Nanobody recognition of a PD-(D/E)XK nuclease superfamily protein

The target is a PD-(D/E)XK nuclease superfamily protein from Halanaerobium, possibly a single domain of it.

Target sequence: MTEAEMVKICYDKFKVNNNYKNIIREVPFLSRSIDMVLVTHKNEIVSIEFKLKNWKQAIKQALDHKNGADRAYICMPEPPTGFNKLFIEELKERGIGLIEFNPADDAINFIIEAEKNDNRWFPNINSLKDIVNRIANKKIFAI

Starting nanobody, numbered sequentially along the chain: QVQLVESGGGLVQPGRSLRLSCAASGYSISTLLTAWYRQAPGKQRELVASILFATFINYADSVKGRFTISRDNGKNTVYLQMNSLKPEDTAVYYCNVRALKYWGQGTQVTVSS

The two are predicted to dock like this:
């Protein structure tokens, strides 16, 4: 299973449950691309970084998301030995959430809640919220 | 080292109530998915209720309306309030923190005339 396959499976599942106003993949932010952004019905911006194994890199990338997202998550398949204890400690310390992906049945479960982020970077023009709103508006006009 | 200690089990008559506690020590569980499972003799362990703070509370269909899961972050404790107990609720009840795969030792609940 590749990261791209896991992203697609999760995208399809998030669409079906109708809990989100918008779901956007590959969102440009700070010269990089966020794998997935969920927009809640209360207009919270939730970022998700997907990784198969490299949880240290996943944390680094999720910390970058916190410059613009209200909540930041990492989605990973659980390894056979369980998640690394240092990974879990870093997630809690930094307020990053965890979504468990089960490749056997493609189930996704939120298992650590992300902290609401009050320390967002605030550019006047290119905030993540502004970028997401522009993408969402293009979808509306394309109908 | 994380420890989970279940308590509050016992022998009760049908229709009575019990309150189970799962006290965690050595680690804060306030943002972690925590669940109650039960296992009756000769049966598979089954999910009873789960809580992820703020928005995620789930119950098995067999306990909806009778059982309530809750969390006290100040005591680092998750509770299961069990009302209108039935003989089929007889089991060992276990507490679990999903992300860490920690399990308690269990507390026996017996509902019998």
């Amino acid at each position: 299973m590749t990261e791209a396959e896991m992203v697609k499976i999760c995208y399809d599942k998030f669409k079906v449950n109708n809990n989100y106003k918008n779901i956007i993949r590959e969102v440009p932010f700070l010269s990089r691309s966020i794998d997935m952004v969920l927009v809640t019905h209360k207009n919270e911006i939730v970022s998700i970084e997907f990784k198969l194994k490299n949880w240290k890199q996943a944390i680094k990338q999720a910390l970058d998301h916190k410059n613009g997202a209200d909540r930041a998550y990492i989605c990973m398949p659980e390894p056979p030995t369980g998640f690394n204890k240092l990974f879990i400690e870093e997630l809690k310390e930094r307020g990053i959430g965890l979504i468990e992906f089960n490749p056997a049945d493609d189930a996704i479960n939120f298992i650590i809640e992300a902290e609401k982020n009050d320390n967002r970077w605030f550019p006047n023009i290119n905030s993540l919220k502004d970028i997401v709103n522009r993408i969402a508006n293009k979808k509306i006009f394309a109908i | 080292q994380v420890q989970l200690v279940e308590s509050g089990g016992g022998l009760v008559q049908p229709g009575r109530s019990l309150r189970l506690s799962c006290a965690a020590s050595g680690y804060s569980i306030s943002t972690l998915l925590t669940a109650w499972y039960r296992q009756a003799p000769g049966k598979q362990r089954e999910l009873v209720a789960s809580i992820l703070f703020a928005t995620f509370i789930n119950y098995a269909d067999s306990v909806k309306g009778r059982f309530t899961i809750s969390r006290d972050n100040g005591k680092n404790t998750v509770y299961l309030q069990m009302n209108s107990l039935k003989p089929e609720d007889t089991a060992v009840y276990y507490c679990n923190v999903r992300a860490l795969k920690y399990w308690g030792q269990g507390t026996q609940v017996t509902v019998s005339s």

All structures and binding effects described here are predicted by computation, not measured in the laboratory.

Step 1. Phe53Tyr/Lys101Gln is predicted to be harmless, with no clear gain over the starting design. In CDR2, Phe53 only grazes the target's Glu113, whereas tyrosine rests against it. In CDR3, Lys101 forms a salt bridge with target Glu78 and lies against Gly82, while neutral glutamine offers just a hydrogen bond to Glu78. The replacements may offset each other, or both may matter little. The starting design is retained.

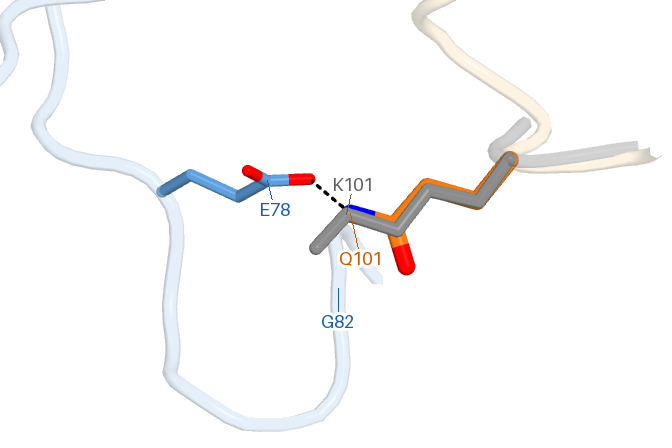
Lys101Gln beside target Glu78 and Gly82, with the old side chain in gray, the new one in orange and target residues in blue. The close-ups each come from a single predicted structure, whose polar contacts are dashed; the discussion ignores those that don't recur across predictions.

Step 2. Leu32Asn is expected to reduce affinity sharply. Leu32, in CDR1, packs against Ile112 on a target strand, and with asparagine there the nanobody has no reliable modelled binding position. An isoleucine side chain cannot replace the hydrogen bonds that an amide gives up on leaving water, so a nonpolar contact is probably needed here. Leucine stays.

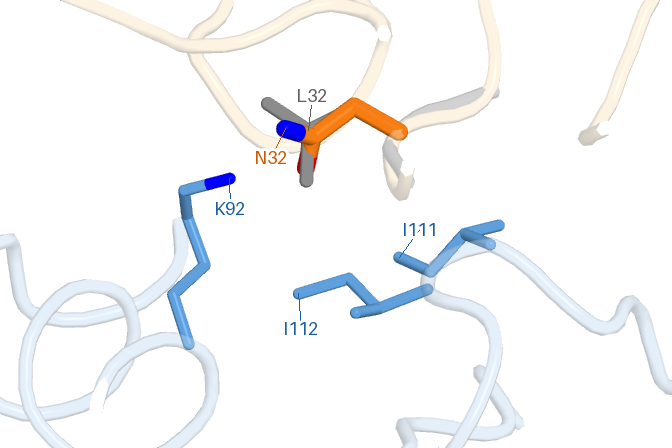
Leu32Asn, overlaid on the earlier pose, near target Lys92, Ile111 and Ile112.

Step 3. The predicted effect of Ser28Asp/Ala99Val is neutral. Binder residue 28, in CDR1, hydrogen-bonds to target Lys92 through its backbone, which aspartate does just as serine did. In CDR3, Ala99 touches only target Ile112, while the larger valine also reaches Ile111 and the helical Ile88. This wider nonpolar contact brings no evident advantage in this pairing, and neither replacement is kept.

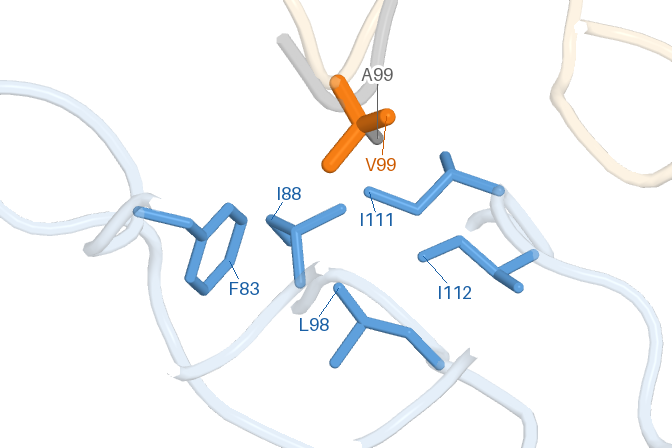
Ala99Val among target Phe83, Ile88, Leu98, Ile111 and Ile112.

Step 4. Phe53Thr is predicted to be helpful. Threonine settles against target Glu113, which phenylalanine scarcely reached. Elsewhere, the binder's Leu52 gains contact with target Ile111, and its Lys101 hydrogen-bonds to the backbone of target Pro80. Tyrosine also lay against Glu113 in step 1, so touching it is probably not the whole explanation. A small polar residue may suit this charged neighbor better and let nearby residues seat more closely. This variant becomes the best design so far.

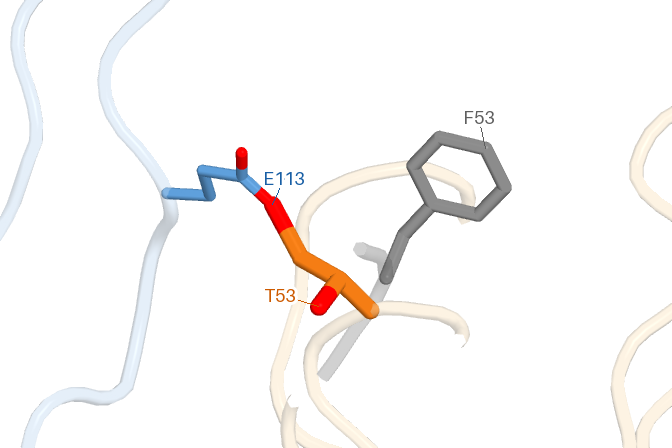
Phe53Thr next to target Glu113.

Step 5. Ser28Asn/Arg98Lys is expected to leave affinity about the same. Asparagine preserves the backbone hydrogen bond to target Lys92. In CDR3, lysine takes over both roles of Arg98, forming a salt bridge with target Glu100 and packing against Ile111. Each of these side chains has a positive tip on a flexible hydrocarbon stem, which plausibly makes them interchangeable here. The step 4 design stands.

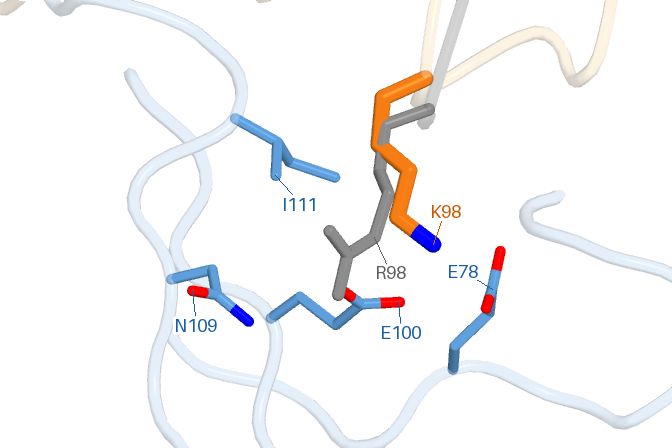
Arg98Lys with target Glu78, Glu100, Asn109 and Ile111.

Step 6. Ala99Glu/Tyr102Trp is expected to be a much weaker binder, and no dependable complex is predicted for it. In the best design so far, Ala99 sits against target Ile111 and Ile112, while Tyr102 of CDR3 only brushes target Lys85. Burying a carboxylate among isoleucines is costly, making glutamate the likelier cause, although the bulky tryptophan cannot be cleared. Both are discarded.

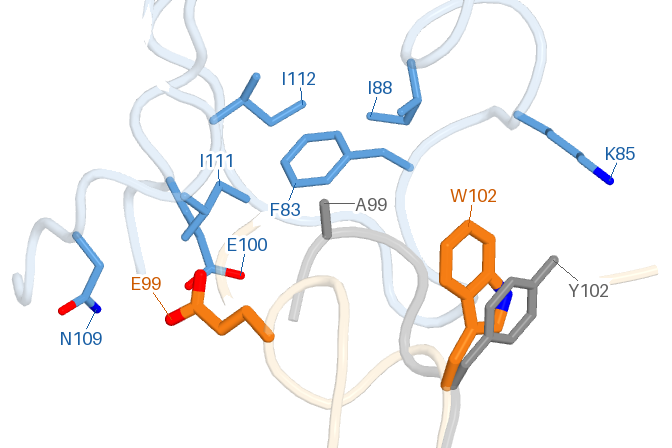
Ala99Glu/Tyr102Trp, overlaid on the earlier pose, near target Lys85, Ile88, Ile111 and Ile112.

Step 7. Phe56Asn/Ala99Val is expected to enhance affinity. Valine again extends the reach of binder position 99 to target Ile88, alongside Ile111 and Ile112. In CDR2, Phe56 packed against target Phe110, whereas asparagine makes no lasting contact. The binder also loses the contact of Leu100 with target Ile88 and the bond from Lys101 to target Pro80. Fuller packing by valine may outweigh these losses, but it brought no gain in step 3, so neither replacement can be credited alone. Both are carried forward.

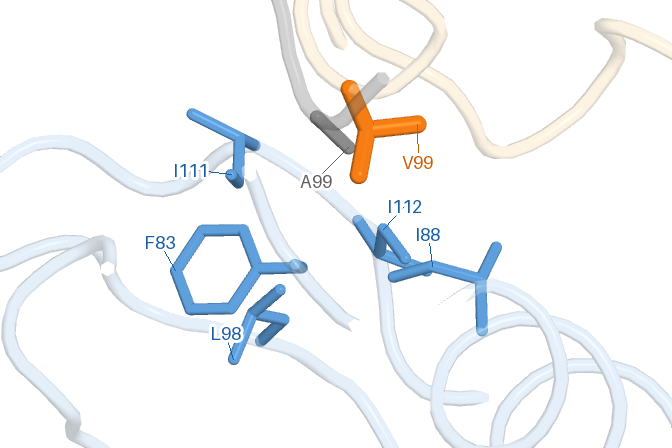
Ala99Val facing target Phe83, Ile88, Leu98, Ile111 and Ile112.

Step 8. Ser28Asp/Thr31Gly is predicted to be harmless but no improvement. Thr31, in CDR1, rests on target Glu113 and shares a backbone-to-backbone hydrogen bond with it. Glycine loses the packing but keeps the bond. Binder residue 28 still bonds to target Lys92, now joined by the backbone of Ser30. This stretch of the loop seems to bind mainly through its main chain. The step 7 design remains the best design so far.

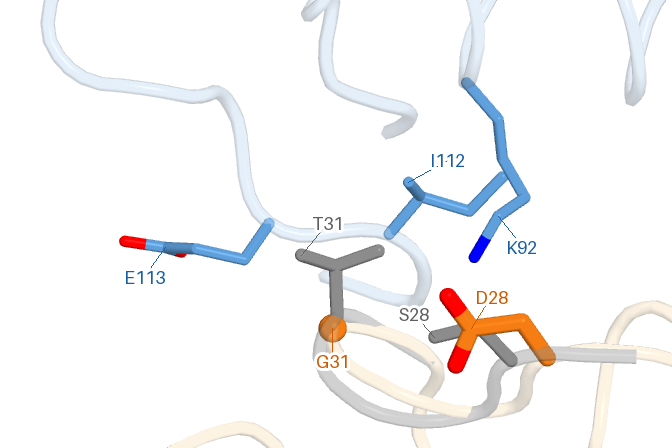
Thr31Gly/Ser28Asp beside target Lys92, Ile112 and Glu113.

Step 9. For Ser28Asp alone, the predicted effect is neutral. A negative charge near target Lys92 might seem attractive, but no salt bridge appears, only the same backbone hydrogen bond. The side chain apparently contributes little, and serine is retained.

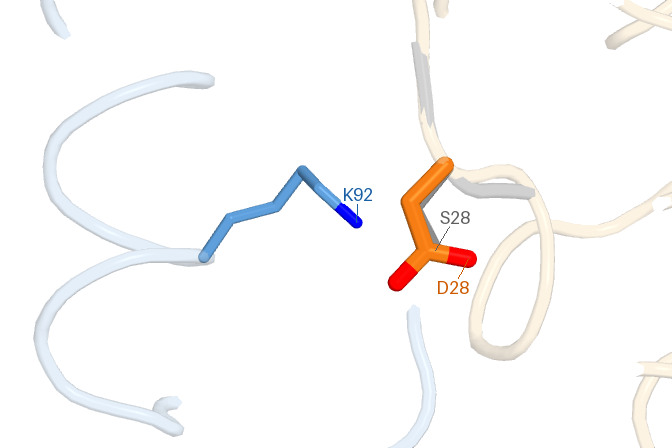
Ser28Asp next to target Lys92.

Step 10. Leu32Ile/Val99Ile is predicted to be very harmful. Where Leu32 packed against target Ile112, isoleucine makes only glancing contact with Lys92, Ile111 and Ile112. At binder position 99, isoleucine keeps target Ile88 and Ile111 and reaches Phe83, but loses Ile112. Both replacements preserve hydrophobicity, so the fault probably lies in shape: earlier branching at 32, extra length at 99, or both. Neither is adopted.

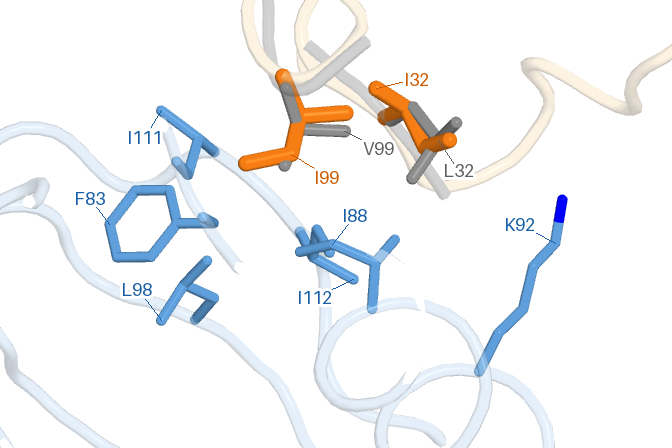
Val99Ile/Leu32Ile among target Phe83, Ile88, Lys92, Ile111 and Ile112.

Step 11. The predicted effect of Leu32Ile/Leu33Asn is strongly negative. Here Ile32 does pack against target Ile112, and Asn33, like the CDR1 leucine it replaces, both touches target Ile111 and pairs with its backbone. The contacts therefore do not explain the loss. An amide may be a poor partner for Ile111, or the isoleucine shared with step 10 may fit less well than it appears to. Both leucines stay.

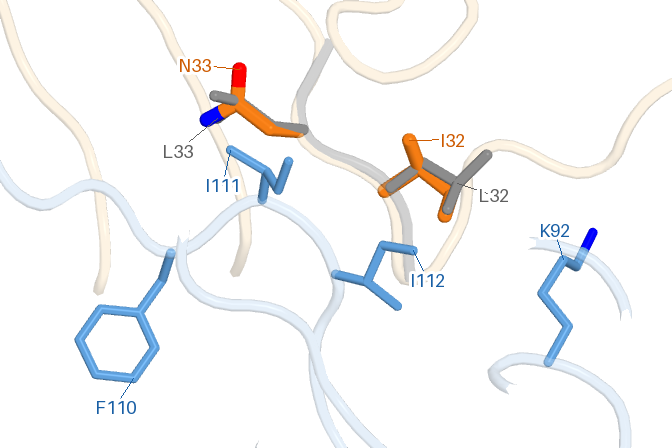
Leu33Asn/Leu32Ile along target Phe110, Ile111 and Ile112, with Lys92 nearby.

Step 12. Leu32Phe/Leu100Arg is expected to reduce affinity greatly, and the variant cannot be placed on the target with confidence. Leu100, in CDR3, has no persistent contact to lose in the best design so far, whereas Leu32 lies against target Ile112. A rigid ring may be too large for that space, though arginine could also disturb binding by bringing charge toward a nonpolar surface. The pair is dropped.

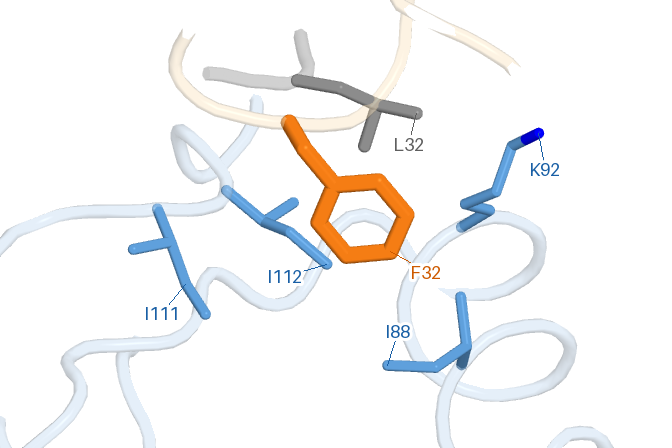
Leu32Phe near target Ile88, Lys92, Ile111 and Ile112.

Step 13. Leu32Phe/Leu52Tyr is expected to be a far weaker binder, again without a trustworthy modelled pose. Leu32 contacts target Ile112, and Leu52 of CDR2 spans the target from Phe110 to Glu113. Either aromatic ring could crowd this strand and disrupt the neighboring backbone bonds. The failure of both Phe32 variants casts suspicion on phenylalanine without isolating it. The step 7 design is retained.

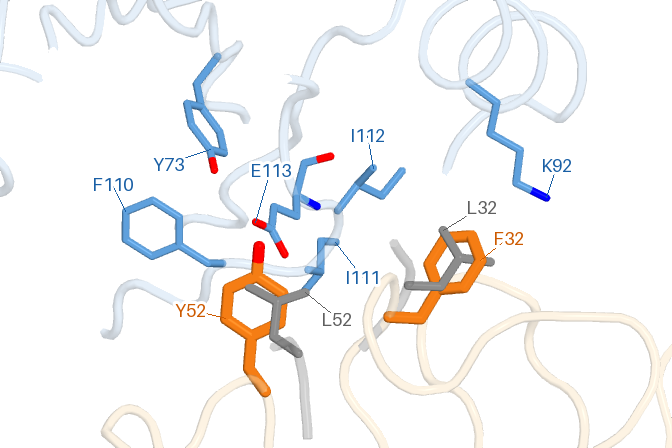
Leu52Tyr/Leu32Phe near target Tyr73, Lys92 and the stretch from Phe110 to Glu113.

Step 14. Ser28Asp/Thr31Ser is predicted to be harmless, and no more than that. The backbone bonds from binder residue 28 to target Lys92 and from residue 31 to target Glu113 both persist. Serine trades threonine's packing on Glu113 for a hydrogen bond to Lys92. As in step 8, the choice among small side chains at 31 seems unimportant, and the pair is not kept.

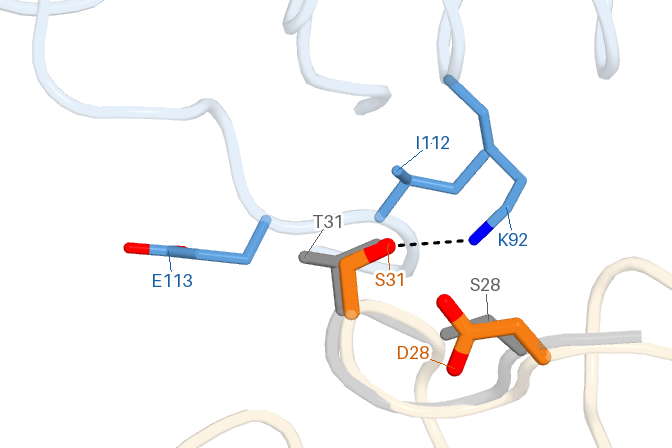
Thr31Ser/Ser28Asp beside target Lys92, Ile112 and Glu113.

Step 15. The predicted effect of Thr53Asn/Arg98His is positive. Asparagine keeps threonine's packing against target Glu113 and adds a hydrogen bond to it. Histidine exchanges arginine's salt bridge with target Glu100 for a hydrogen bond, and lies against both Glu100 and Ile111. Close-fitting neutral donors may serve these glutamates well, since exposed salt bridges often yield little net energy, but the share of each replacement is unknown. Both enter the best design so far.

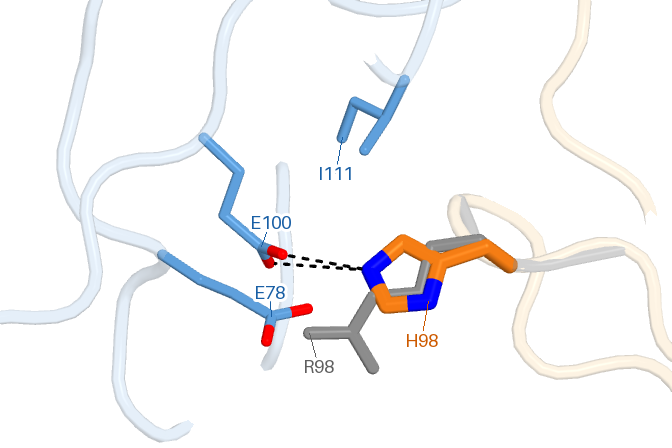
Arg98His with target Glu78, Glu100 and Ile111.

Step 16. Leu52Gln/Leu100Tyr is predicted to be severely harmful, leaving no credible model of the complex. Leu52 covers target Phe110, Ile111, Ile112 and Glu113, and Leu100 is back against target Ile88 in the step 15 design. Glutamine would set a polar group on a largely hydrophobic strand, and tyrosine may be too bulky beside the helix. Either could be responsible, and both are rejected.

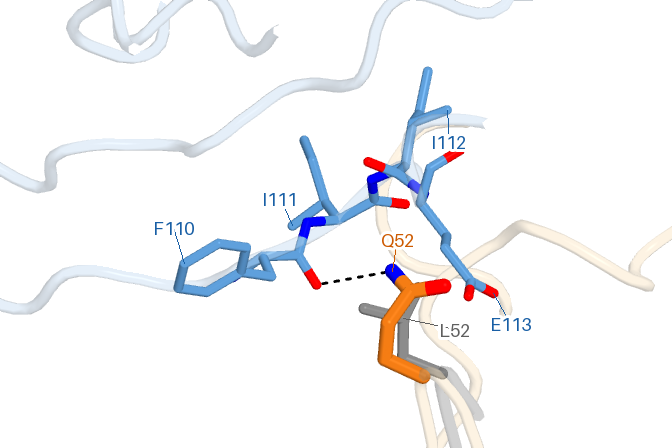
Leu52Gln against target Phe110, Ile111, Ile112 and Glu113.

The best design overall is that of step 15, which differs from the start by Phe53Asn/Phe56Asn/Arg98His/Ala99Val. It is expected to be a much stronger binder than the starting nanobody, and its interface is predicted with confidence.

Final sequence: QVQLVESGGGLVQPGRSLRLSCAASGYSISTLLTAWYRQAPGKQRELVASILNATNINYADSVKGRFTISRDNGKNTVYLQMNSLKPEDTAVYYCNVHVLKYWGQGTQVTVSS

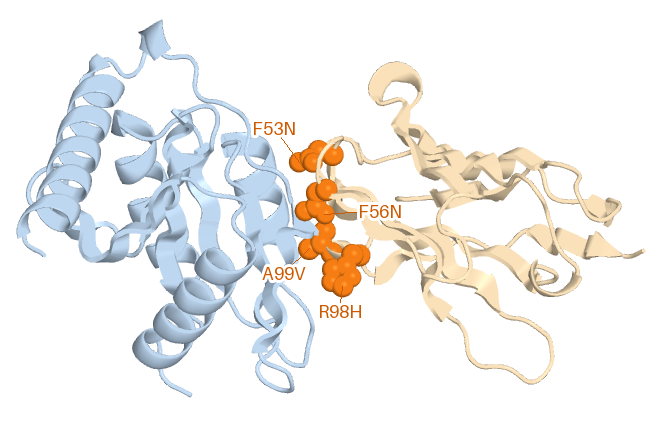
The final complex, with the target in pale blue, the binder in pale orange and side chains that differ from the start as orange spheres.

The predictions favor a binder that covers the target's Phe110 to Ile112 strand and the nearby Ile88 with closely fitted aliphatic side chains. Binder positions 32, 33 and 52 favor leucine, with the clearest evidence at 32, where every variant fares far worse. Valine at 99 and leucine at 100 complete this surface. Backbone hydrogen bonds from binder residues 28, 31 and 33 to target Lys92, Glu113 and Ile111, respectively, hold CDR1 in place, and the side chains at 28 and 31 tolerate the small alternatives tried.

Around this core, the predictions favor hydrogen-bond donors facing the target's glutamates: Asn53 for Glu113, His98 for Glu100 and Lys101 for Glu78. A positive charge is not essential at 98 or apparently at 101, nor is an aromatic ring at 56. They argue against polar, charged or aromatic replacements in the aliphatic core, and even against assuming that isoleucine can stand in for leucine or valine, although most of these warnings rest on paired replacements.